# Designing a minibinder against a Hydrogenobaculum C39 peptidase

The target is a C39 bacteriocin-processing peptidase from an unclassified Hydrogenobaculum, possibly just one domain of it.

Target sequence: MKRIIFATIFIIFLSYGGQFCSHLNVTFIKQKENLCGPVAVEEILMFYKDKKPFNNIVKAVYTPSIEESLITDIQDYFEKEGFKTKYIRSINAIKHQIKKCRPVIALLDMGNFLVSIPHYVVITGFNEKGFFMNDGYKKDRFMSFKDFKKRFKSMGNVALVAYKENK

The starting design is an 89-residue minibinder: MIPKALLRFLVHQMTRMNAIRENLIGDPDFSLSEEEEDELFALAKKLYEIVKELLKKAKDPNDKKLLKKLAKFYKKYIEWMRRRRRRRR

In silico complex, binder last:
Amino acid sequence: MKRIIFATIFIIFLSYGGQFCSHLNVTFIKQKENLCGPVAVEEILMFYKDKKPFNNIVKAVYTPSIEESLITDIQDYFEKEGFKTKYIRSINAIKHQIKKCRPVIALLDMGNFLVSIPHYVVITGFNEKGFFMNDGYKKDRFMSFKDFKKRFKSMGNVALVAYKENK
Amino acid sequence: MIPKALLRFLVHQMTRMNAIRENLIGDPDFSLSEEEEDELFALAKKLYEIVKELLKKAKDPNDKKLLKKLAKFYKKYIEWMRRRRRRRR
């Protein structure tokens, strides 16, 4: 009796203490033109209920000369807003952050073998076969791990997590 | 007029170098060979010189702002690599 109850409590405790997120409810914001960086920032801010004016985000992280955002400006923005940040470089490290209920910004090559097209996405979840992401055009777009790895490696394996202290 | 493709190349190299540095600091299993570090260091120095030359001739305020950010990054990256190389000796 006592041993069965103890084992049952232990199993329940492990199952309950092993709670993991696999898909996050991240607000989708449809991107205009080359604003994938500012859009990714706003989606993360809204996930943490810390929405800021979009024009202020654009001023902080959009670089007109290249019509893109610098990942270092995105990091600096989040740190000034009181977030912790970390760069991560692998699929498994991204999954680890999602399991902690943290959406991840990734830099992907959405081009082809002729031309490279840097693009920011917000990783919102995963299953056994791939990631779900907001890519500025579609909410929770699915991408296989094979395809993701190719596009991610092409950009140098760049991902950034920005999160609040209690994680 | 500074070609947009050149500015994007310099930003792309900064992005790759930043990610390498963050992993060298934060992942005890991530490493570069001495040859890979030497190549990275040589490249950072070359890109820093290019950025400084472009900054001298830049006329567009947005280009100047970007080039100043790139110059600051590459200078700090070179300093970080020098300290890292000294500890190797």

The target's site includes a loop (Thr63 to Glu67, Leu70), helical residues Ile71 to Gln75, strand residues Tyr87 and Val158, and nearby Arg89 and Met155. The binder approaches it with helices 1 and 3.

No binder here has been made or tested; all structures and binding outcomes are computed. Each variant swaps a binder residue in the working design, the best one so far.

## Helix 1 opposite Tyr87 and Arg89

Should we expect N18Y, in helix 1, to boost binding?

Result: No, a decline is predicted. Binder Asn18 rests against target Tyr87 and hydrogen-bonds to it. Tyrosine gives up that bond but reaches target Thr72 and Gln75, hydrogen-bonding to the latter. The broader contact leaves the decline unexplained, and the starting design stays.

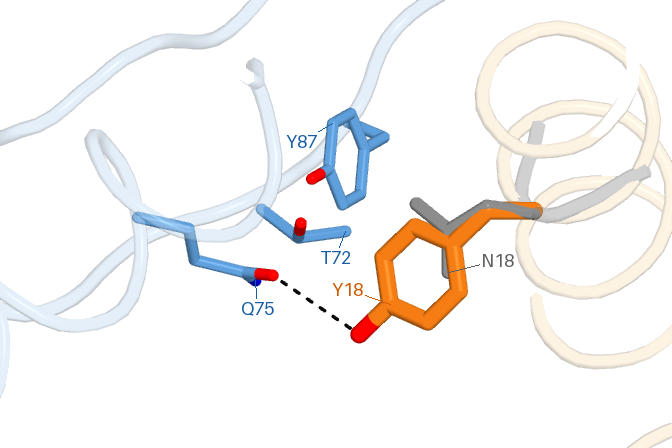
N18Y near target Thr72, Gln75 and Tyr87, with the old side chain gray, the new one orange and target residues blue. Throughout, dashed lines are the polar contacts of just the one model drawn; the text counts only contacts that most of the models share.

How does N23S, also in helix 1, change binding?

Result: It boosts predicted binding. Binder Asn23 only leans on target Arg89, whereas serine hydrogen-bonds to it. The small hydroxyl may be better placed to meet arginine's donor groups. N23S joins the working design.

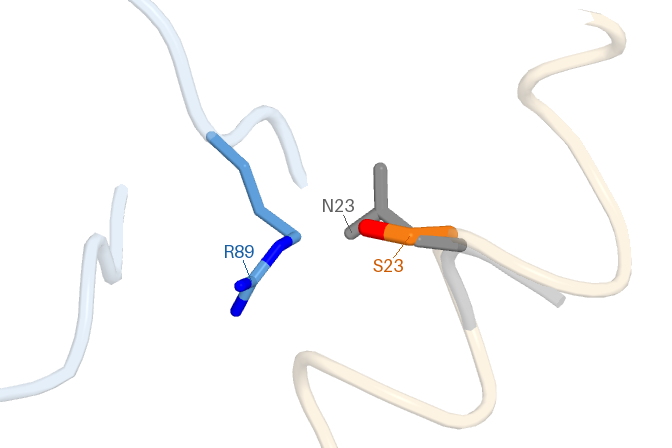
N23S beside target Arg89.

## The Ser65 loop and Met155

How does N62Y, in helix 3, stack up against the working design?

Result: Far behind it in predicted binding. Both residues lie against target Pro64 and make a backbone hydrogen bond with Ser65, so the contacts do not explain the drop. Asn62 stays.

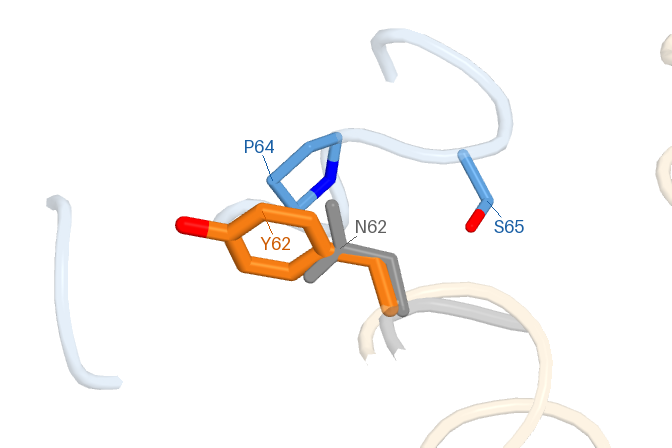
N62Y beside target Pro64 and Ser65.

What is the expected outcome of H12K, in helix 1?

Result: Binding is likely improved. In the working design, binder His12 has no lasting contact, while lysine settles against target Met155. Its long, flexible chain may suit methionine's nonpolar surface. Although binder Arg8 loses a salt bridge to target Glu68, H12K is carried forward.

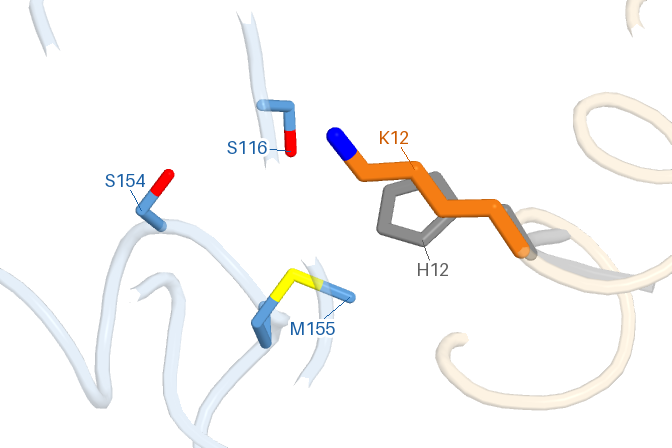
H12K near target Ser116, Ser154 and Met155.

Should we expect N62Y to boost binding with Lys12 in place?

Result: No, expect a steep decline. Asn62 still meets target Pro64 and Ser65, but the tyrosine variant cannot be placed reliably on the target. Both attempts suggest that a bulky ring suits this spot poorly, and Asn62 remains.

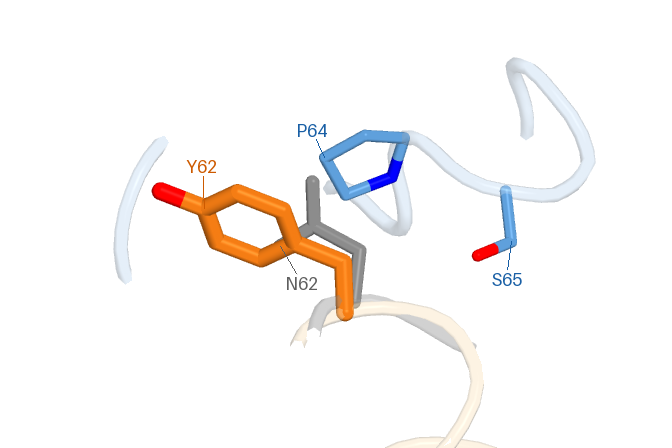
N62Y near target Pro64 and Ser65, with the variant laid onto the earlier design's pose.

## Along helix 1 and across to Asp73

How does A19D, in helix 1, change binding?

Result: It sharply erodes predicted binding. Binder Ala19 just grazes target Arg89, Gly156, Asn157 and Val158, and with aspartate no dependable pose emerges. Despite the nearby positive arginine, there may be too little room for a larger, charged group. Ala19 stays.

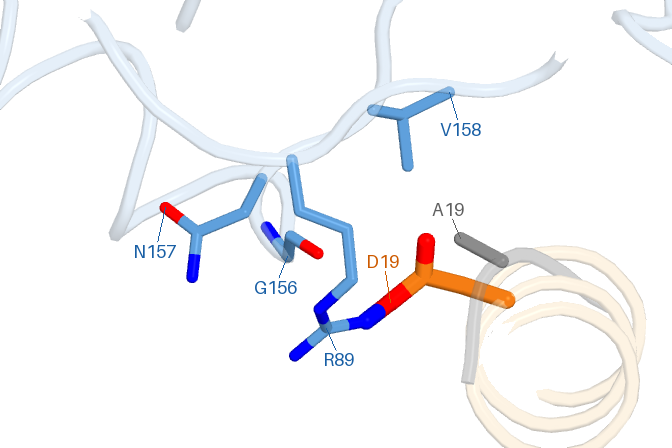
A19D near target Arg89, Gly156, Asn157 and Val158.

How does R8K, in helix 1, stack up against the working design?

Result: Roughly level in predicted binding. Binder Arg8 lies against target Ile66, hydrogen-bonds to its backbone and pairs with Glu67. Lysine loses the hydrogen bond, keeps the packing and pairs with Glu68 instead, while binder Asn18 gains contact with target Tyr87. Either long, positive side chain seems to suit this acidic loop. Arg8 is retained.

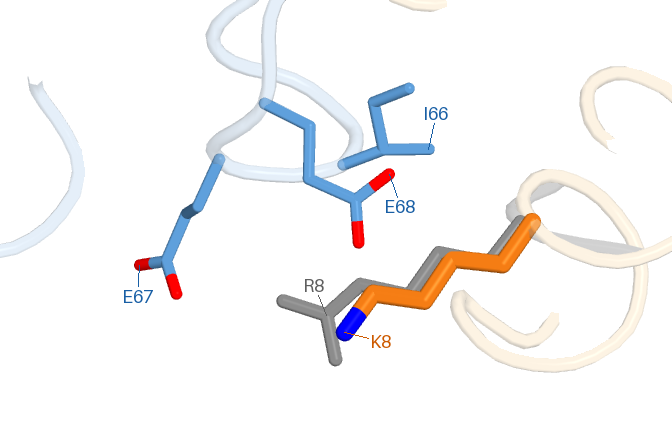
R8K beside target Ile66, Glu67 and Glu68.

What is the expected outcome of E22I, in helix 1?

Result: Binding is likely much impaired. Binder Glu22 rests on target Tyr87, whereas the isoleucine variant has no trustworthy pose. A branched, nonpolar side chain may fit here less well than flexible glutamate, though the contacts cannot settle why. Glu22 stays.

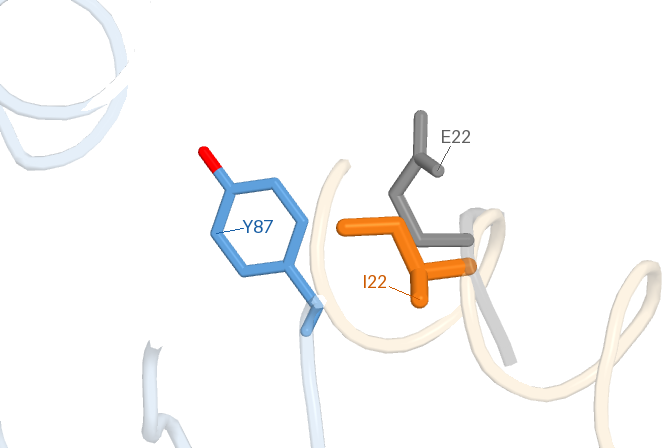
E22I near target Tyr87, with the variant laid onto the earlier design's pose.

Should we expect K4M, early in helix 1, to boost binding?

Result: No, a large decline is predicted. Methionine touches target Ile66 and Glu67 as lysine does, but cannot form the salt bridge to Glu67. Binder Asn62 and Asp63 also lose their hydrogen bonds to target Ser65, suggesting that the charge pair helps position the binder along the loop. Lys4 is kept.

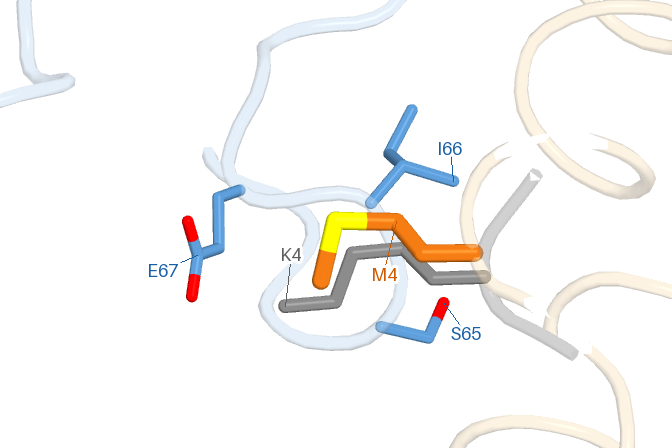
K4M beside target Ser65, Ile66 and Glu67.

How does K69N, in helix 3, change binding?

Result: It severely erodes predicted binding. Binder Lys69 forms a salt bridge with target Asp73. Asparagine is shorter and neutral, and the variant's placement becomes uncertain, plausibly because that anchor is gone. Lys69 stays.

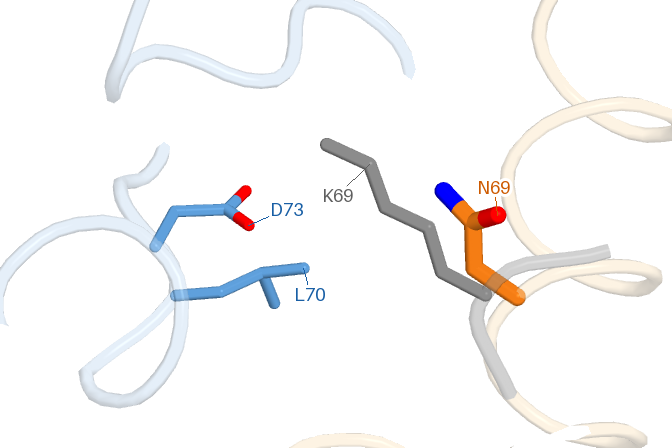
K69N near target Leu70 and Asp73.

## The surface from Tyr87 to Leu70

How does N18A, in helix 1, stack up against the working design?

Result: Behind it in predicted binding. Alanine touches target Tyr87 but cannot make asparagine's hydrogen bond. Binder Met14, Thr15 and Ala19 gain contacts with target Thr72, Ile71 and Tyr87, respectively, which apparently do not compensate. The swap is dropped.

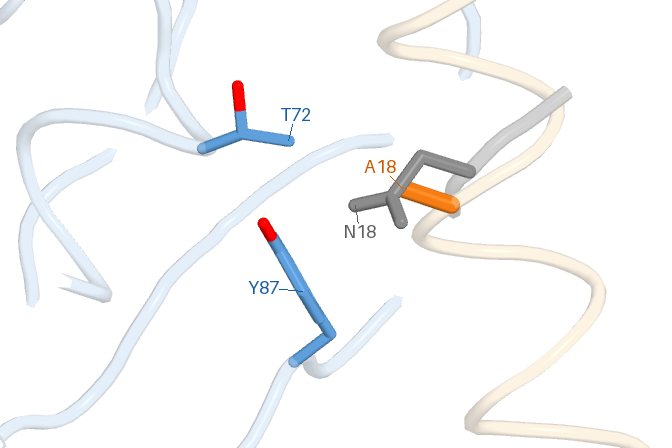
N18A near target Thr72 and Tyr87.

What is the expected outcome of N18Y with Ser23 and Lys12 present?

Result: Binding is likely improved. Tyrosine trades the hydrogen bond to target Tyr87 for one to Gln75, and its ring spreads over Ile71, Thr72, Gln75 and Tyr87. Binder Ala19 now meets target Tyr87, and binder Asp27 pairs with target Arg89. Meanwhile, binder Lys12 and Thr15 leave target Met155 and Val158.

The same swap fares worse in the starting design, where it does not reach Ile71. Its value therefore seems to depend on how the surrounding binder sits, though neither earlier swap can be singled out. N18Y joins the working design.

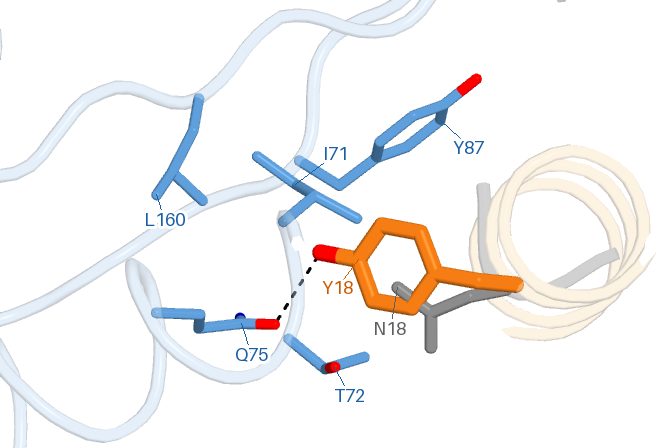
N18Y among target Ile71, Thr72, Gln75, Tyr87 and Leu160.

Should we expect F30Q, in a binder loop, to boost binding?

Result: No, expect a decline. Binder Phe30 lies against target Arg89, a partner that often suits aromatic rings, while glutamine finds no stable contact. Binder Tyr18 stops packing on target Ile71 and Gln75, and Ala19 leaves target Tyr87. Binder Lys4 gains packing on target Glu67, and Lys12 reaches target Met155 and the Ser154 backbone, apparently without making up the loss. Phe30 stays.

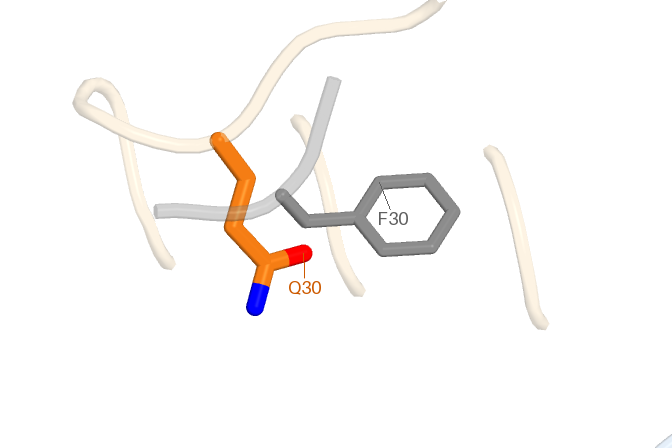
F30Q, with the old binder laid onto the new pose and no target residue close enough to draw.

How does A19V, in helix 1, change binding?

Result: It erodes predicted binding. Valine keeps alanine's contact with target Tyr87 and adds Arg89 and Val158. Binder Lys4 and Lys12 gain the same contacts as with F30Q, but Tyr18 again loses its packing on target Ile71 and Gln75. As with aspartate, extra bulk may keep the helix from seating well. Ala19 remains.

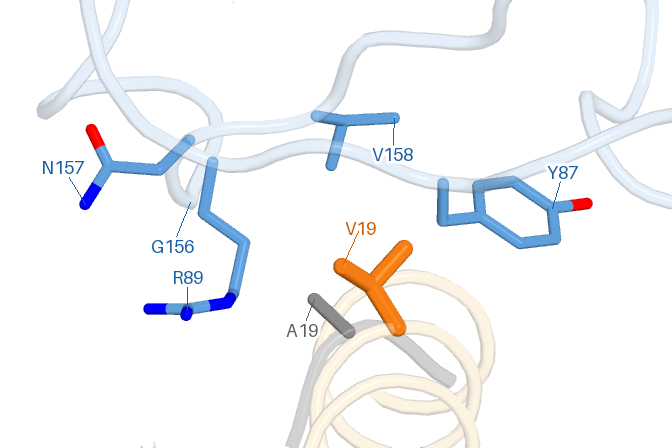
A19V among target Tyr87, Arg89, Gly156, Asn157 and Val158.

How does L66E, in helix 3, stack up against the working design?

Result: Far behind it in predicted binding. Binder Leu66 nestles against target Thr63 and Leu70, while the glutamate variant yields no convincing pose. Putting a charge against this largely nonpolar surface is probably costly. Leu66 stays.

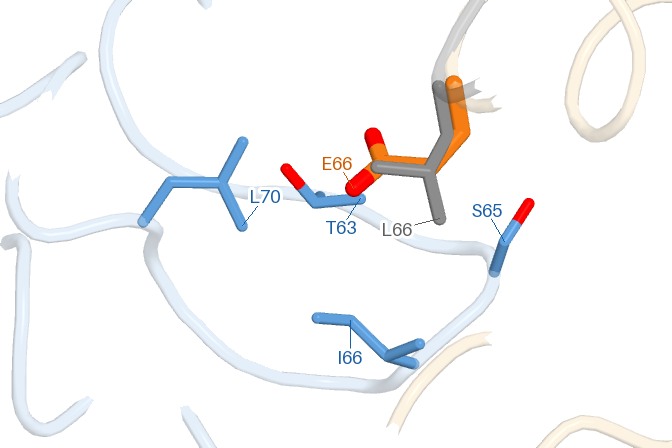
L66E near target Thr63, Ser65, Ile66 and Leu70, with the variant laid onto the earlier design's pose.

## The whole interface

The best design carries H12K+N18Y+N23S. It is predicted to bind far better than the start, with a confidently modelled interface.

Final sequence: MIPKALLRFLVKQMTRMYAIRESLIGDPDFSLSEEEEDELFALAKKLYEIVKELLKKAKDPNDKKLLKKLAKFYKKYIEWMRRRRRRRR

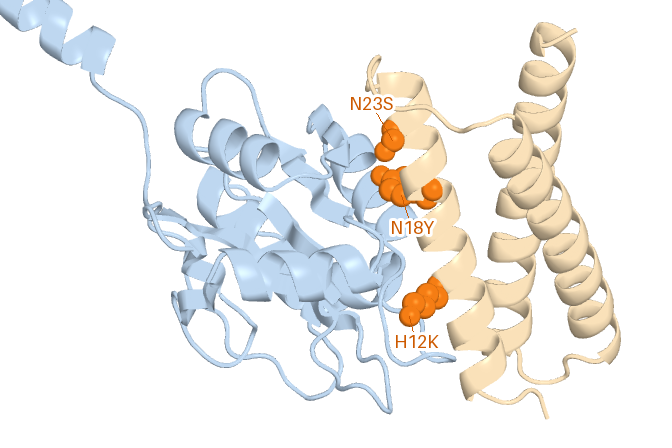
The final complex, with the target pale blue, the binder pale orange and side chains that differ from the start as orange spheres.

The predictions favor positive binder side chains opposite the target's acids: Lys4 at Glu67, arginine or lysine at position 8 nearby, and Lys69 at Asp73. They favor nonpolar Leu66 against target Leu70, which binder Val11 also covers, and compact Asn62 beside Asp63, both hydrogen-bonding to target Ser65.

Around target Tyr87 and Arg89, they favor small Ala19, flexible Glu22 and aromatic Phe30 on the binder, with Asp27 supplying a salt bridge. Binder Tyr18 helps in the presence of Lys12 and Ser23, although neither of those keeps a steady contact in the final model.

The predictions argue against removing the charge at binder positions 4 or 69, adding one at 66, enlarging 19 or 62, putting isoleucine at 22, or losing the ring at 30.